# Editing a nanobody against a helix-two-turn-helix protein

The target is a protein from Micrococcales that contains an integration host factor-like helix-two-turn-helix domain. The binder is a 117-residue nanobody.

Target sequence: MSLPALTAEQRQDAARAAVEARLRRAEVKQAVSEGRMSIGEVLAVARTDEAVAKLRVTTLLECLPGIGPVRAGRLVDELGIAPSRRLRGLGVHQSERLARRCAEGVR

Starting nanobody: QVQLVESGGGLVQSGDSLRLSCTASGRGVILINAGWYRQAPGKRRELVADIRLAGKPNYADSVKGRFTISRDNTKDTVYLQMNSLKPEDTAVYYCNAIGLFSRPDYWGKGTQVTVSS

Predicted complex (target, then binder):
Amino acid sequence: MSLPALTAEQRQDAARAAVEARLRRAEVKQAVSEGRMSIGEVLAVARTDEAVAKLRVTTLLECLPGIGPVRAGRLVDELGIAPSRRLRGLGVHQSERLARRCAEGVR
Amino acid sequence: QVQLVESGGGLVQSGDSLRLSCTASGRGVILINAGWYRQAPGKRRELVADIRLAGKPNYADSVKGRFTISRDNTKDTVYLQMNSLKPEDTAVYYCNAIGLFSRPDYWGKGTQVTVSS
Repeated sequence: MSLPALTAEQRQDAARAAVEARLRRAEVKQAVSEGRMSIGEVLAVARTDEAVAKLRVTTLLECLPGIGPVRAGRLVDELGIAPSRRLRGLGVHQSERLARRCAEGVR
Repeated sequence: QVQLVESGGGLVQSGDSLRLSCTASGRGVILINAGWYRQAPGKRRELVADIRLAGKPNYADSVKGRFTISRDNTKDTVYLQMNSLKPEDTAVYYCNAIGLFSRPDYWGKGTQVTVSS
């Protein structure tokens, strides 16, 4: 027994939602890269925004000026965060530590 | 497009309290900064209070200790609790917000607050 297949309309709606989610994530990443939004603010949005909650922690960190994949990897390792972790998967303490660490400046 | 809708204004007596609300319409909007300005007759518009997504509230000296700003990001709403109101607080109160994009501020149409002696 299988779940009912999606209708053509349902597939179209899902595709539109996926595009909108990707655009929203891109907008957030751009705001971070331009210094208009802090890591702590993104984490706050992620609590109520499903599209933002799907961002990987490393992807977000790489938006910070001067932070490439190597530095982002070291930062998540320092904080005990798995490399594949998404924002939705952060505990309250991990979120607080991440925000605080990024406010202090990433090296 | 984003529209800001204020509510909660009115006529009250000195010493009373009021709570203003400002809700952003335009589902999916992220407001990086939101707050309240006021303009009394014959005076320039002045900042009353504002608050960032994860920052500390900021208040004008004239309202510090009497007014409290807060926000509910699940409802895209910012509140201004105004206690110990004085006739000097009489003004049109405007909601203001800065969104995710580098675009102009959003402003509400304003709500009248009148404090009688």

The site on the target mixes charged and greasy residues. Its helical parts supply Arg24, Glu27, Val28, Glu41 and Val45, among others, and a loop supplies Arg36 and Met37. The nanobody faced it with three binding loops, CDR1, CDR2 and CDR3, numbered here sequentially along the chain and not by an antibody scheme.

Every structure and effect on binding below was computed, not measured. Each variant was built on the running best and compared with it.

## CDR1 and CDR3 beside the target's loop

Ile32→His, in CDR1, weakened predicted binding. The isoleucine had only grazed the target's Arg36 and Glu41, yet with histidine the model could not place the nanobody reliably. A polar ring may suit this spot less than an aliphatic chain.

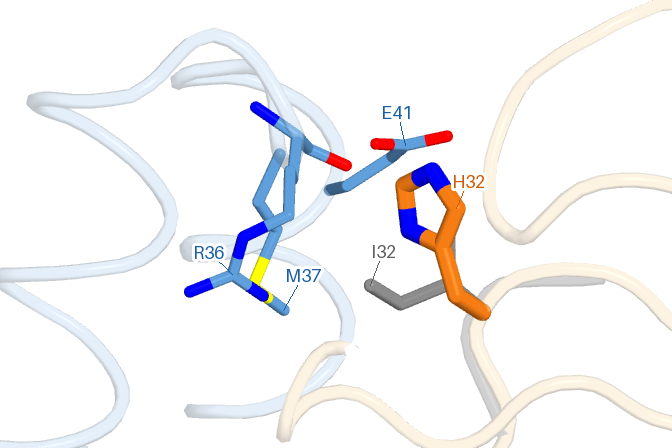
Ile32→His laid onto the earlier pose, with the old side chain gray, the new one orange, and target Arg36, Met37 and Glu41 blue. Each close-up shows one of several predicted models, with close polar atoms joined by dashes; the discussion ignores those that don't recur across predictions.

Leu100→Val with Arg103→Ser, both in CDR3, left the prediction about level. The shorter valine lost contact with target Val28 but still rested against Glu27 and kept a backbone hydrogen bond to Arg36. Neither residue at binder position 103 held a lasting contact.

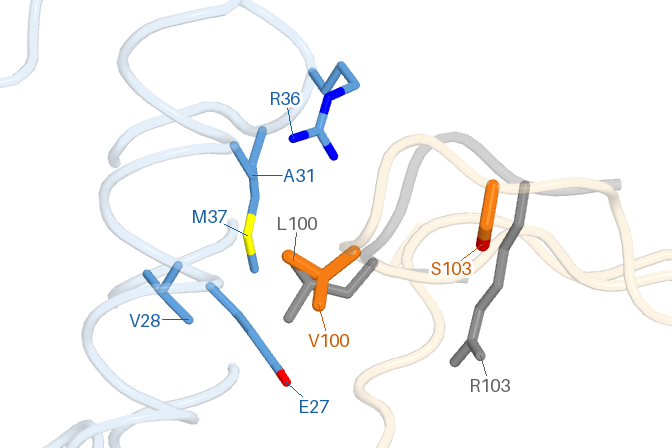
Leu100→Val and Arg103→Ser, with target Glu27, Val28 and Arg36.

Leu100→Val with Phe101→Leu also made little difference to predicted binding. Valine behaved as before, and leucine took over the phenylalanine's contact with target Glu27, which apparently needed no aromatic ring. The starting design remained the running best.

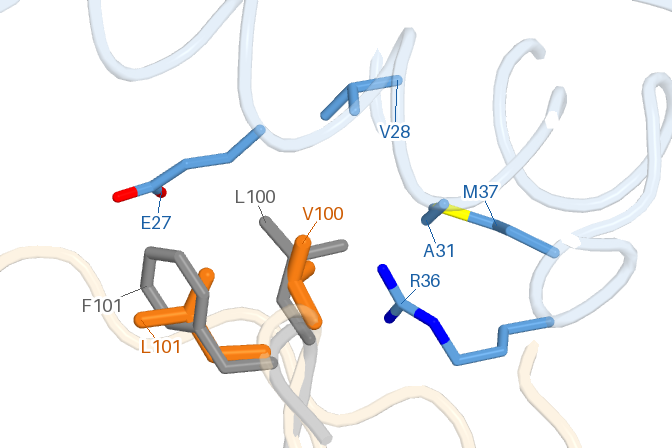
Leu100→Val and Phe101→Leu, with target Glu27, Val28 and Arg36.

## CDR2 and CDR3 across the site

Leu53→Ile with Phe101→Ser came out ahead in the prediction and became the running best. In CDR2, isoleucine kept the contact with target Val45 but lost Glu41. Serine left target Glu27 and just brushed Arg36, while the binder's Leu100 gained Met37. That new hydrophobic contact may have helped, but neither edit can take the credit alone.

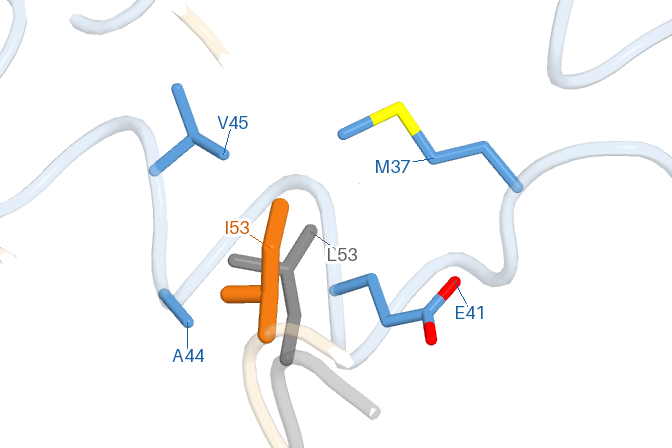
Leu53→Ile, with target Met37, Glu41, Ala44 and Val45.

With Ile53→His and Leu100→Asn, the nanobody was far less likely to bind, by the model, and had no dependable pose. Ile53 had leaned on target Val45, and Leu100 on Glu27, Val28 and Met37. Putting polar groups against these largely greasy surfaces probably cost hydrophobic packing.

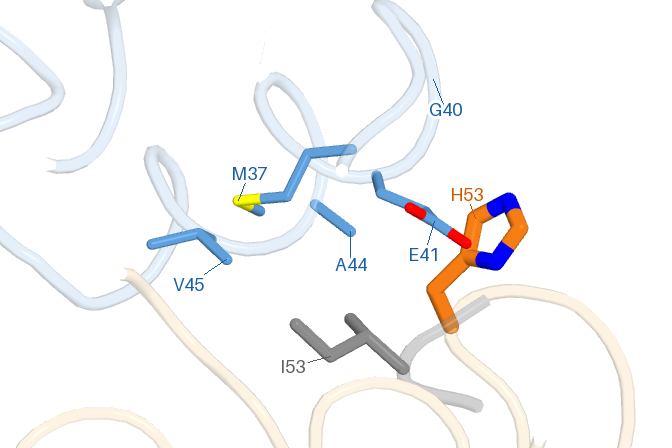
Ile53→His, with target Met37, Glu41 and Val45.

Arg52→Asn with Ile53→Leu fell far behind in the prediction, with no clear placement on the target. The binder's Arg52 had formed a salt bridge with target Glu41 and a hydrogen bond to the backbone of Arg36. Leucine had already served at position 53, so the short, uncharged asparagine was the likelier cause.

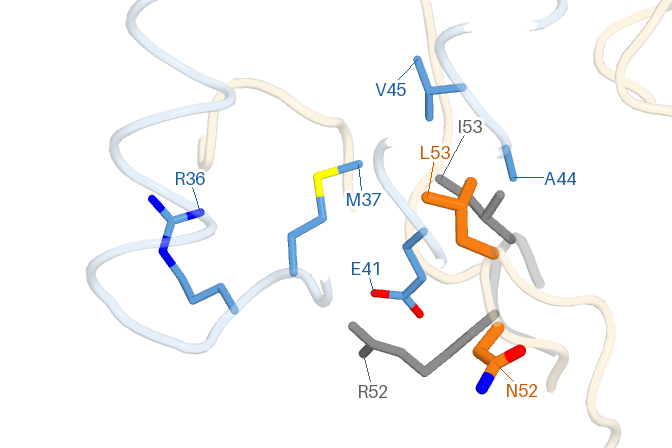
Arg52→Asn and Ile53→Leu laid onto the earlier pose, with target Arg36, Glu41 and Val45.

Predicted binding was much weaker after Ile32→Met and Leu100→Pro, and the pose became uncertain. Ile32 had lightly touched the target's loop, while Leu100 had supplied both packing and the backbone bond to Arg36. Proline restricts the backbone and lacks an amide hydrogen, which may have disturbed that arrangement, though methionine could share the blame.

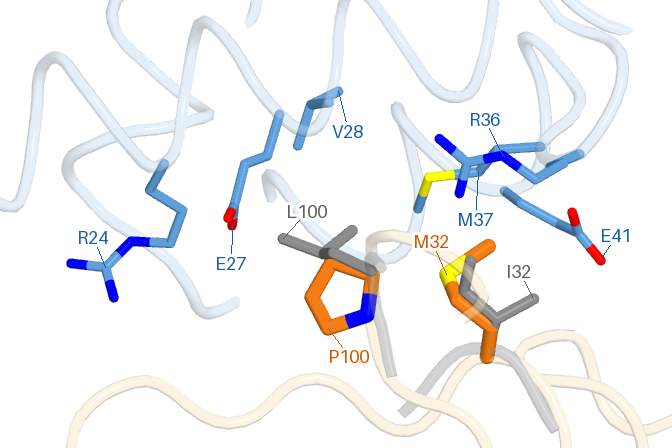
Ile32→Met and Leu100→Pro laid onto the earlier pose, with target Glu27, Val28, Arg36 and Met37.

Ser101→Leu alone made the nanobody less likely to bind, by the model. Serine had only skimmed target Arg36, and the leucine variant gave no trustworthy pose. Since leucine had been tolerated here earlier, its effect seemed to depend on the rest of the sequence.

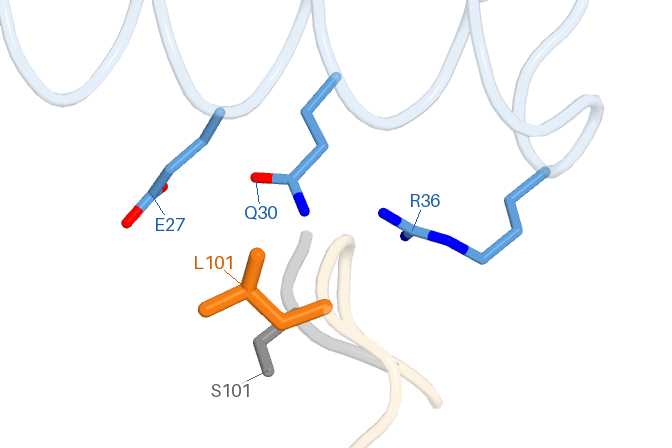
Ser101→Leu, with target Glu27, Gln30 and Arg36.

Arg52→Trp with Ser102→Lys came out far behind in the prediction and could not be positioned with confidence. Tryptophan cannot form the salt bridge to target Glu41, and lysine put a positive charge where serine had rested against target Arg36. Either could have been costly.

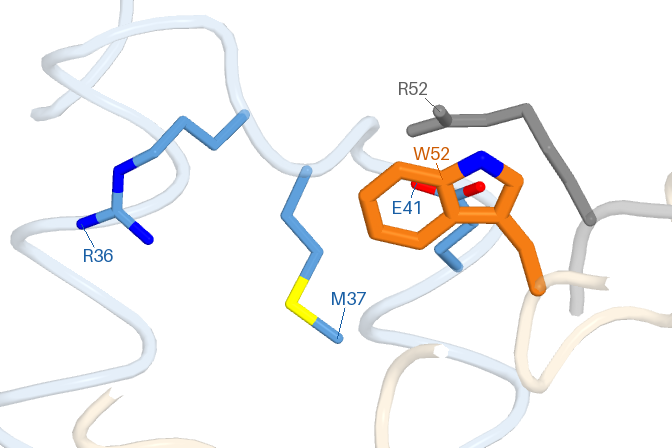
Arg52→Trp, with target Arg36, Met37 and Glu41.

## The edges of CDR1 and CDR3

Asn33→Arg with Leu100→Val strengthened predicted binding, and both edits were carried forward. Position 33 made no stable contact before or after. Valine kept target Glu27, Val28 and the backbone bond to Arg36, but lost Met37. These contacts do not explain the gain.

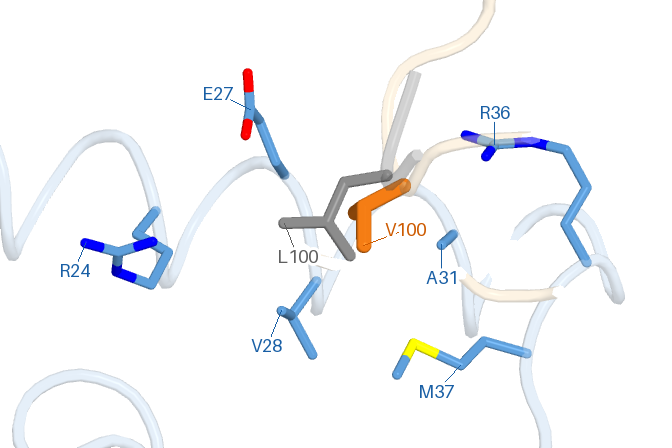
Leu100→Val, with target Glu27, Val28, Arg36 and Met37.

Val29→Glu made the nanobody more likely to bind, by the model, and joined the running best. Valine had brushed target Arg24, whereas glutamate found no steady partner, and the binder's Arg27 lost its contact with target Glu20. A charged side chain may simply suit an exposed position, but no new contact accounted for the result.

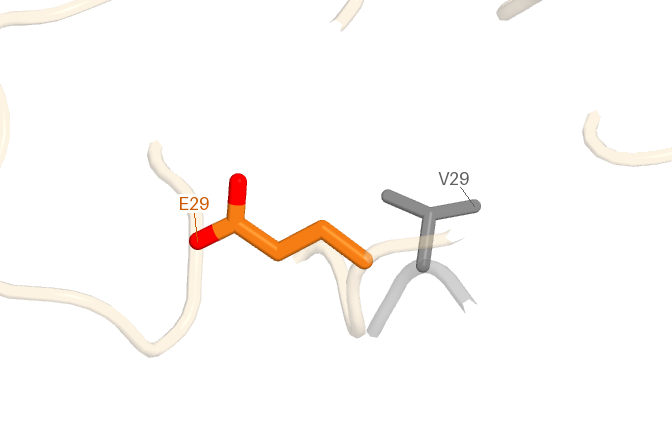
Val29→Glu, with no target residue close enough to draw.

Leu31→Tyr with Arg103→Ser left predicted binding much weaker and the pose unresolved. Neither original side chain had a persistent contact with the target, so any damage was probably indirect, perhaps through loop shape.

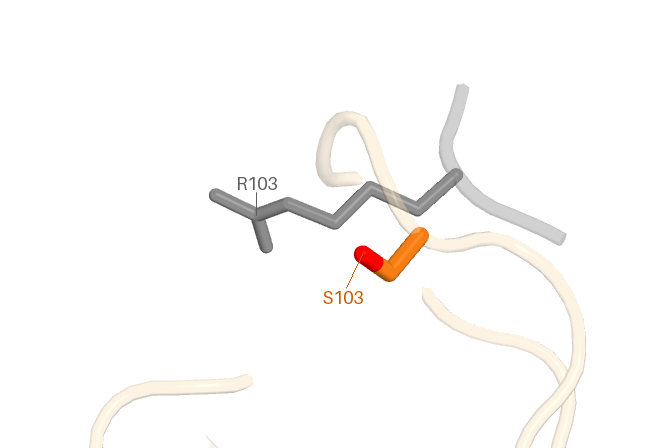
Arg103→Ser laid onto the earlier pose, with no target residue close enough to draw.

## CDR2 against the target's Glu41 and Val45

Ile53→Leu with Arg103→Ser roughly tied in the prediction and was not kept. By now isoleucine lay against both Glu41 and Val45 of the target, and leucine did the same. Position 103 stayed out of contact, and the binder's Ser102 lost a hydrogen bond to target Arg36 without evident cost.

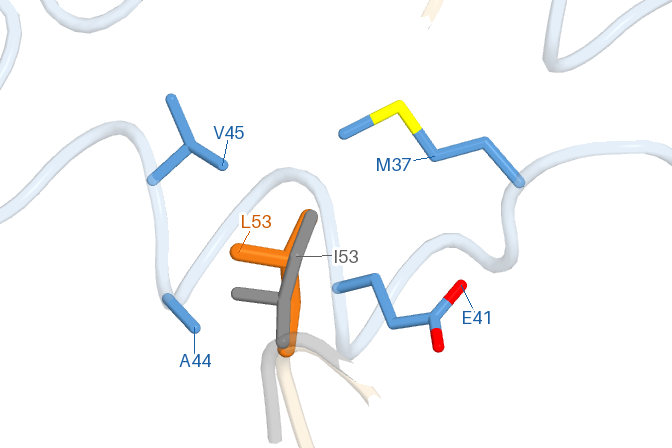
Ile53→Leu, with target Met37, Glu41, Ala44 and Val45.

Arg52→His with Ile53→Val was far less likely to bind, by the model. Histidine hydrogen-bonded to target Glu41, but the salt bridge and the bond to Arg36's backbone were gone, and valine no longer reached Val45. The binder's Ile32 and Ser102 also lost Arg36, and its Glu29 came close to the like-charged target Glu27. The shorter CDR2 side chains seemed unable to hold the interface as before.

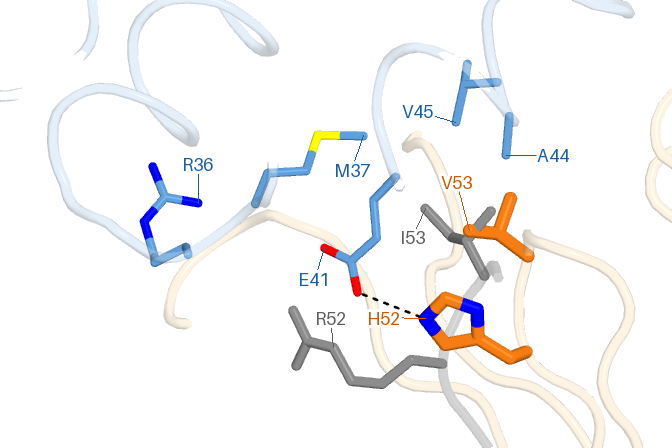
Arg52→His and Ile53→Val, with target Arg36, Glu41 and Val45.

Ile53→Pro with Gly99→Phe greatly weakened predicted binding. Proline still met target Glu41 and Val45, and phenylalanine, like glycine, only grazed Arg36. However, the pose shifted, and the binder's Ile32 and Ser102 lost their contacts with Arg36. Adding a proline or removing a glycine limits backbone freedom, so either edit might have reshaped a loop.

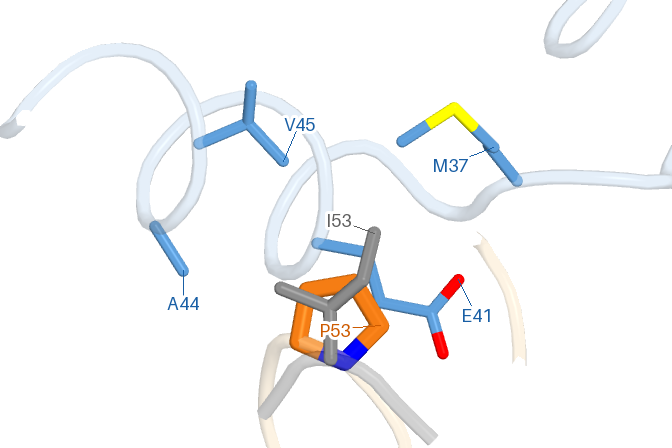
Ile53→Pro, with target Met37, Glu41, Ala44 and Val45.

Ile53→Leu with Ser101→Leu came out ahead in the prediction and became the running best. Leu53 kept target Glu41 and Val45, while Leu101 settled against Glu27, which serine had hardly touched. The binder's Ser102 traded its hydrogen bond to Arg36 for packing, and its Val100 lost Val28. Ser101→Leu had hurt in an earlier design, so the benefit probably depended on the pairing or on the edits kept since.

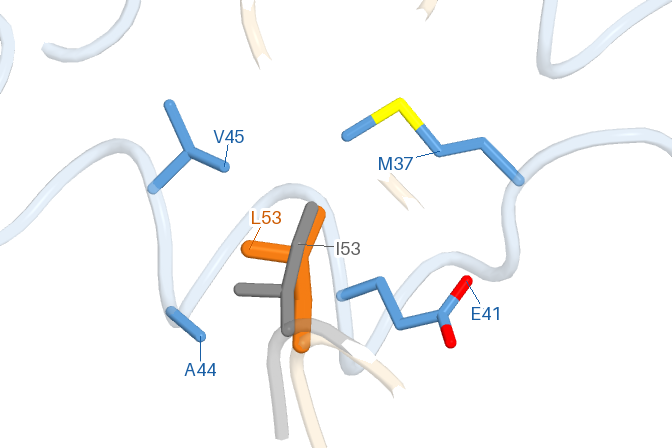
Ile53→Leu, with target Met37, Glu41, Ala44 and Val45.

## CDR1 along the target's surface

Leu31→Tyr with Arg103→Ser, now on this running best, again made predicted binding much weaker. Neither position engaged the target, but the binder's Ser102 lost its packing against Arg36. Arg103→Ser had appeared in two level variants, which casts suspicion on the tyrosine, although that edit was never tested alone.

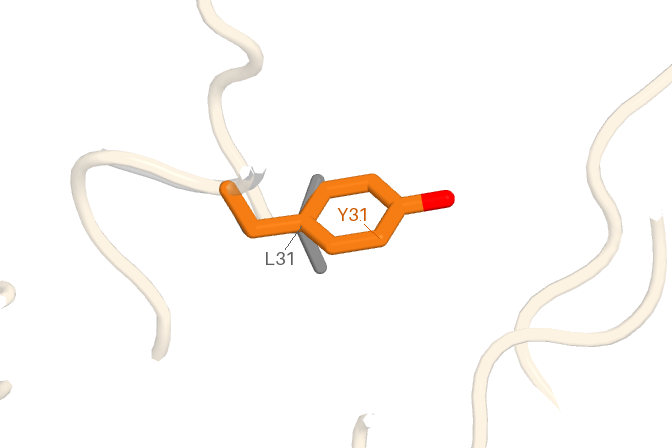
Leu31→Tyr, with no target residue close enough to draw.

Ile32→Phe dropped far behind in the prediction. Isoleucine had by then nestled against target Arg36 and Met37, and phenylalanine left no convincing pose. Taken with the histidine result, this suggested that a ring fits poorly here, whether polar or hydrophobic.

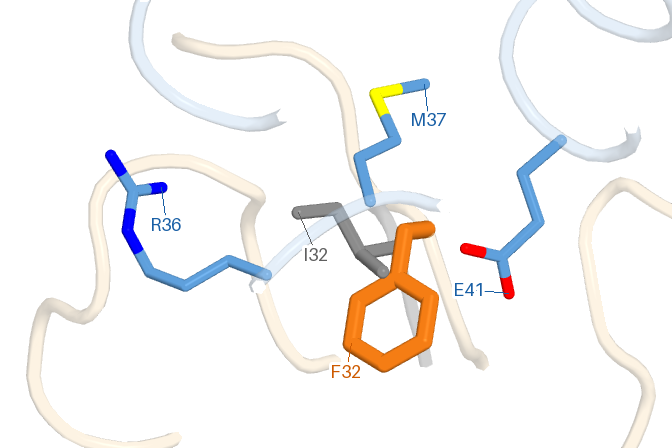
Ile32→Phe, with target Arg36, Met37 and Glu41.

After Ile30→Thr and Ser102→Thr, the nanobody was much less likely to bind, by the model, and its placement was uncertain. Ile30 had spanned target Arg24 and Val45, a job for which threonine is smaller and more polar. The extra methyl at position 102 might also have crowded target Arg36.

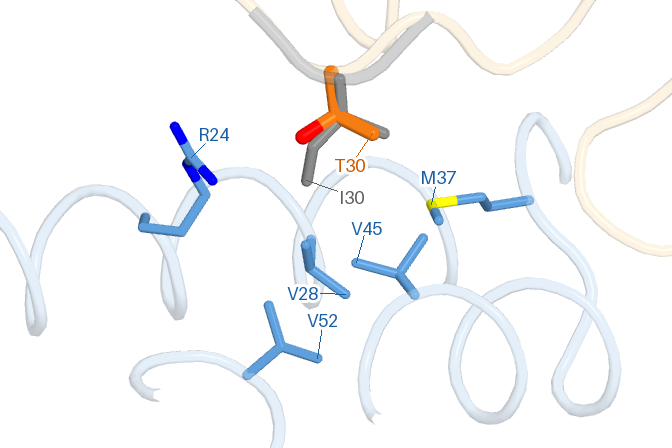
Ile30→Thr laid onto the earlier pose, with target Arg24, Val28, Met37 and Val45.

## What this target wants from a binder

The best design overall carried Val29→Glu, Asn33→Arg, Leu100→Val and Phe101→Leu, with position 53 back at leucine. Its predicted binding was far stronger than the starting design's, though the modelled interface was only moderately confident.

Final nanobody: QVQLVESGGGLVQSGDSLRLSCTASGRGEILIRAGWYRQAPGKRRELVADIRLAGKPNYADSVKGRFTISRDNTKDTVYLQMNSLKPEDTAVYYCNAIGVLSRPDYWGKGTQVTVSS

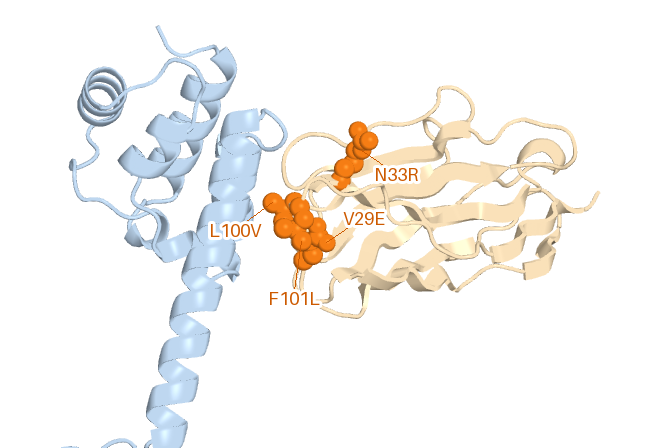
The final complex, with the target pale blue, the binder pale orange, and side chains that differ from the start as orange spheres.

In CDR2, the predictions favor arginine at position 52, long enough to link target Glu41 and the backbone of Arg36. Every variant that replaced it fared much worse, though each carried a second edit. Beside it, position 53 is best filled by leucine or isoleucine against target Val45.

In CDR1, they favor isoleucine at 30, against target Arg24 and Val45, and at 32, against Arg36 and Met37. In CDR3, they favor valine or leucine at 100, packing against target Glu27 with its backbone bonded to Arg36, and a small serine at 102. Leucine at 101 can add contact with Glu27, but its value depends on context. Glu29 and Arg33 belong to the favored binder despite making no steady contact.

The predictions argue against rings at binder position 32 and, less directly because those edits came in pairs, against polar residues or proline at 53 and 100, threonine at 30, and tyrosine at 31.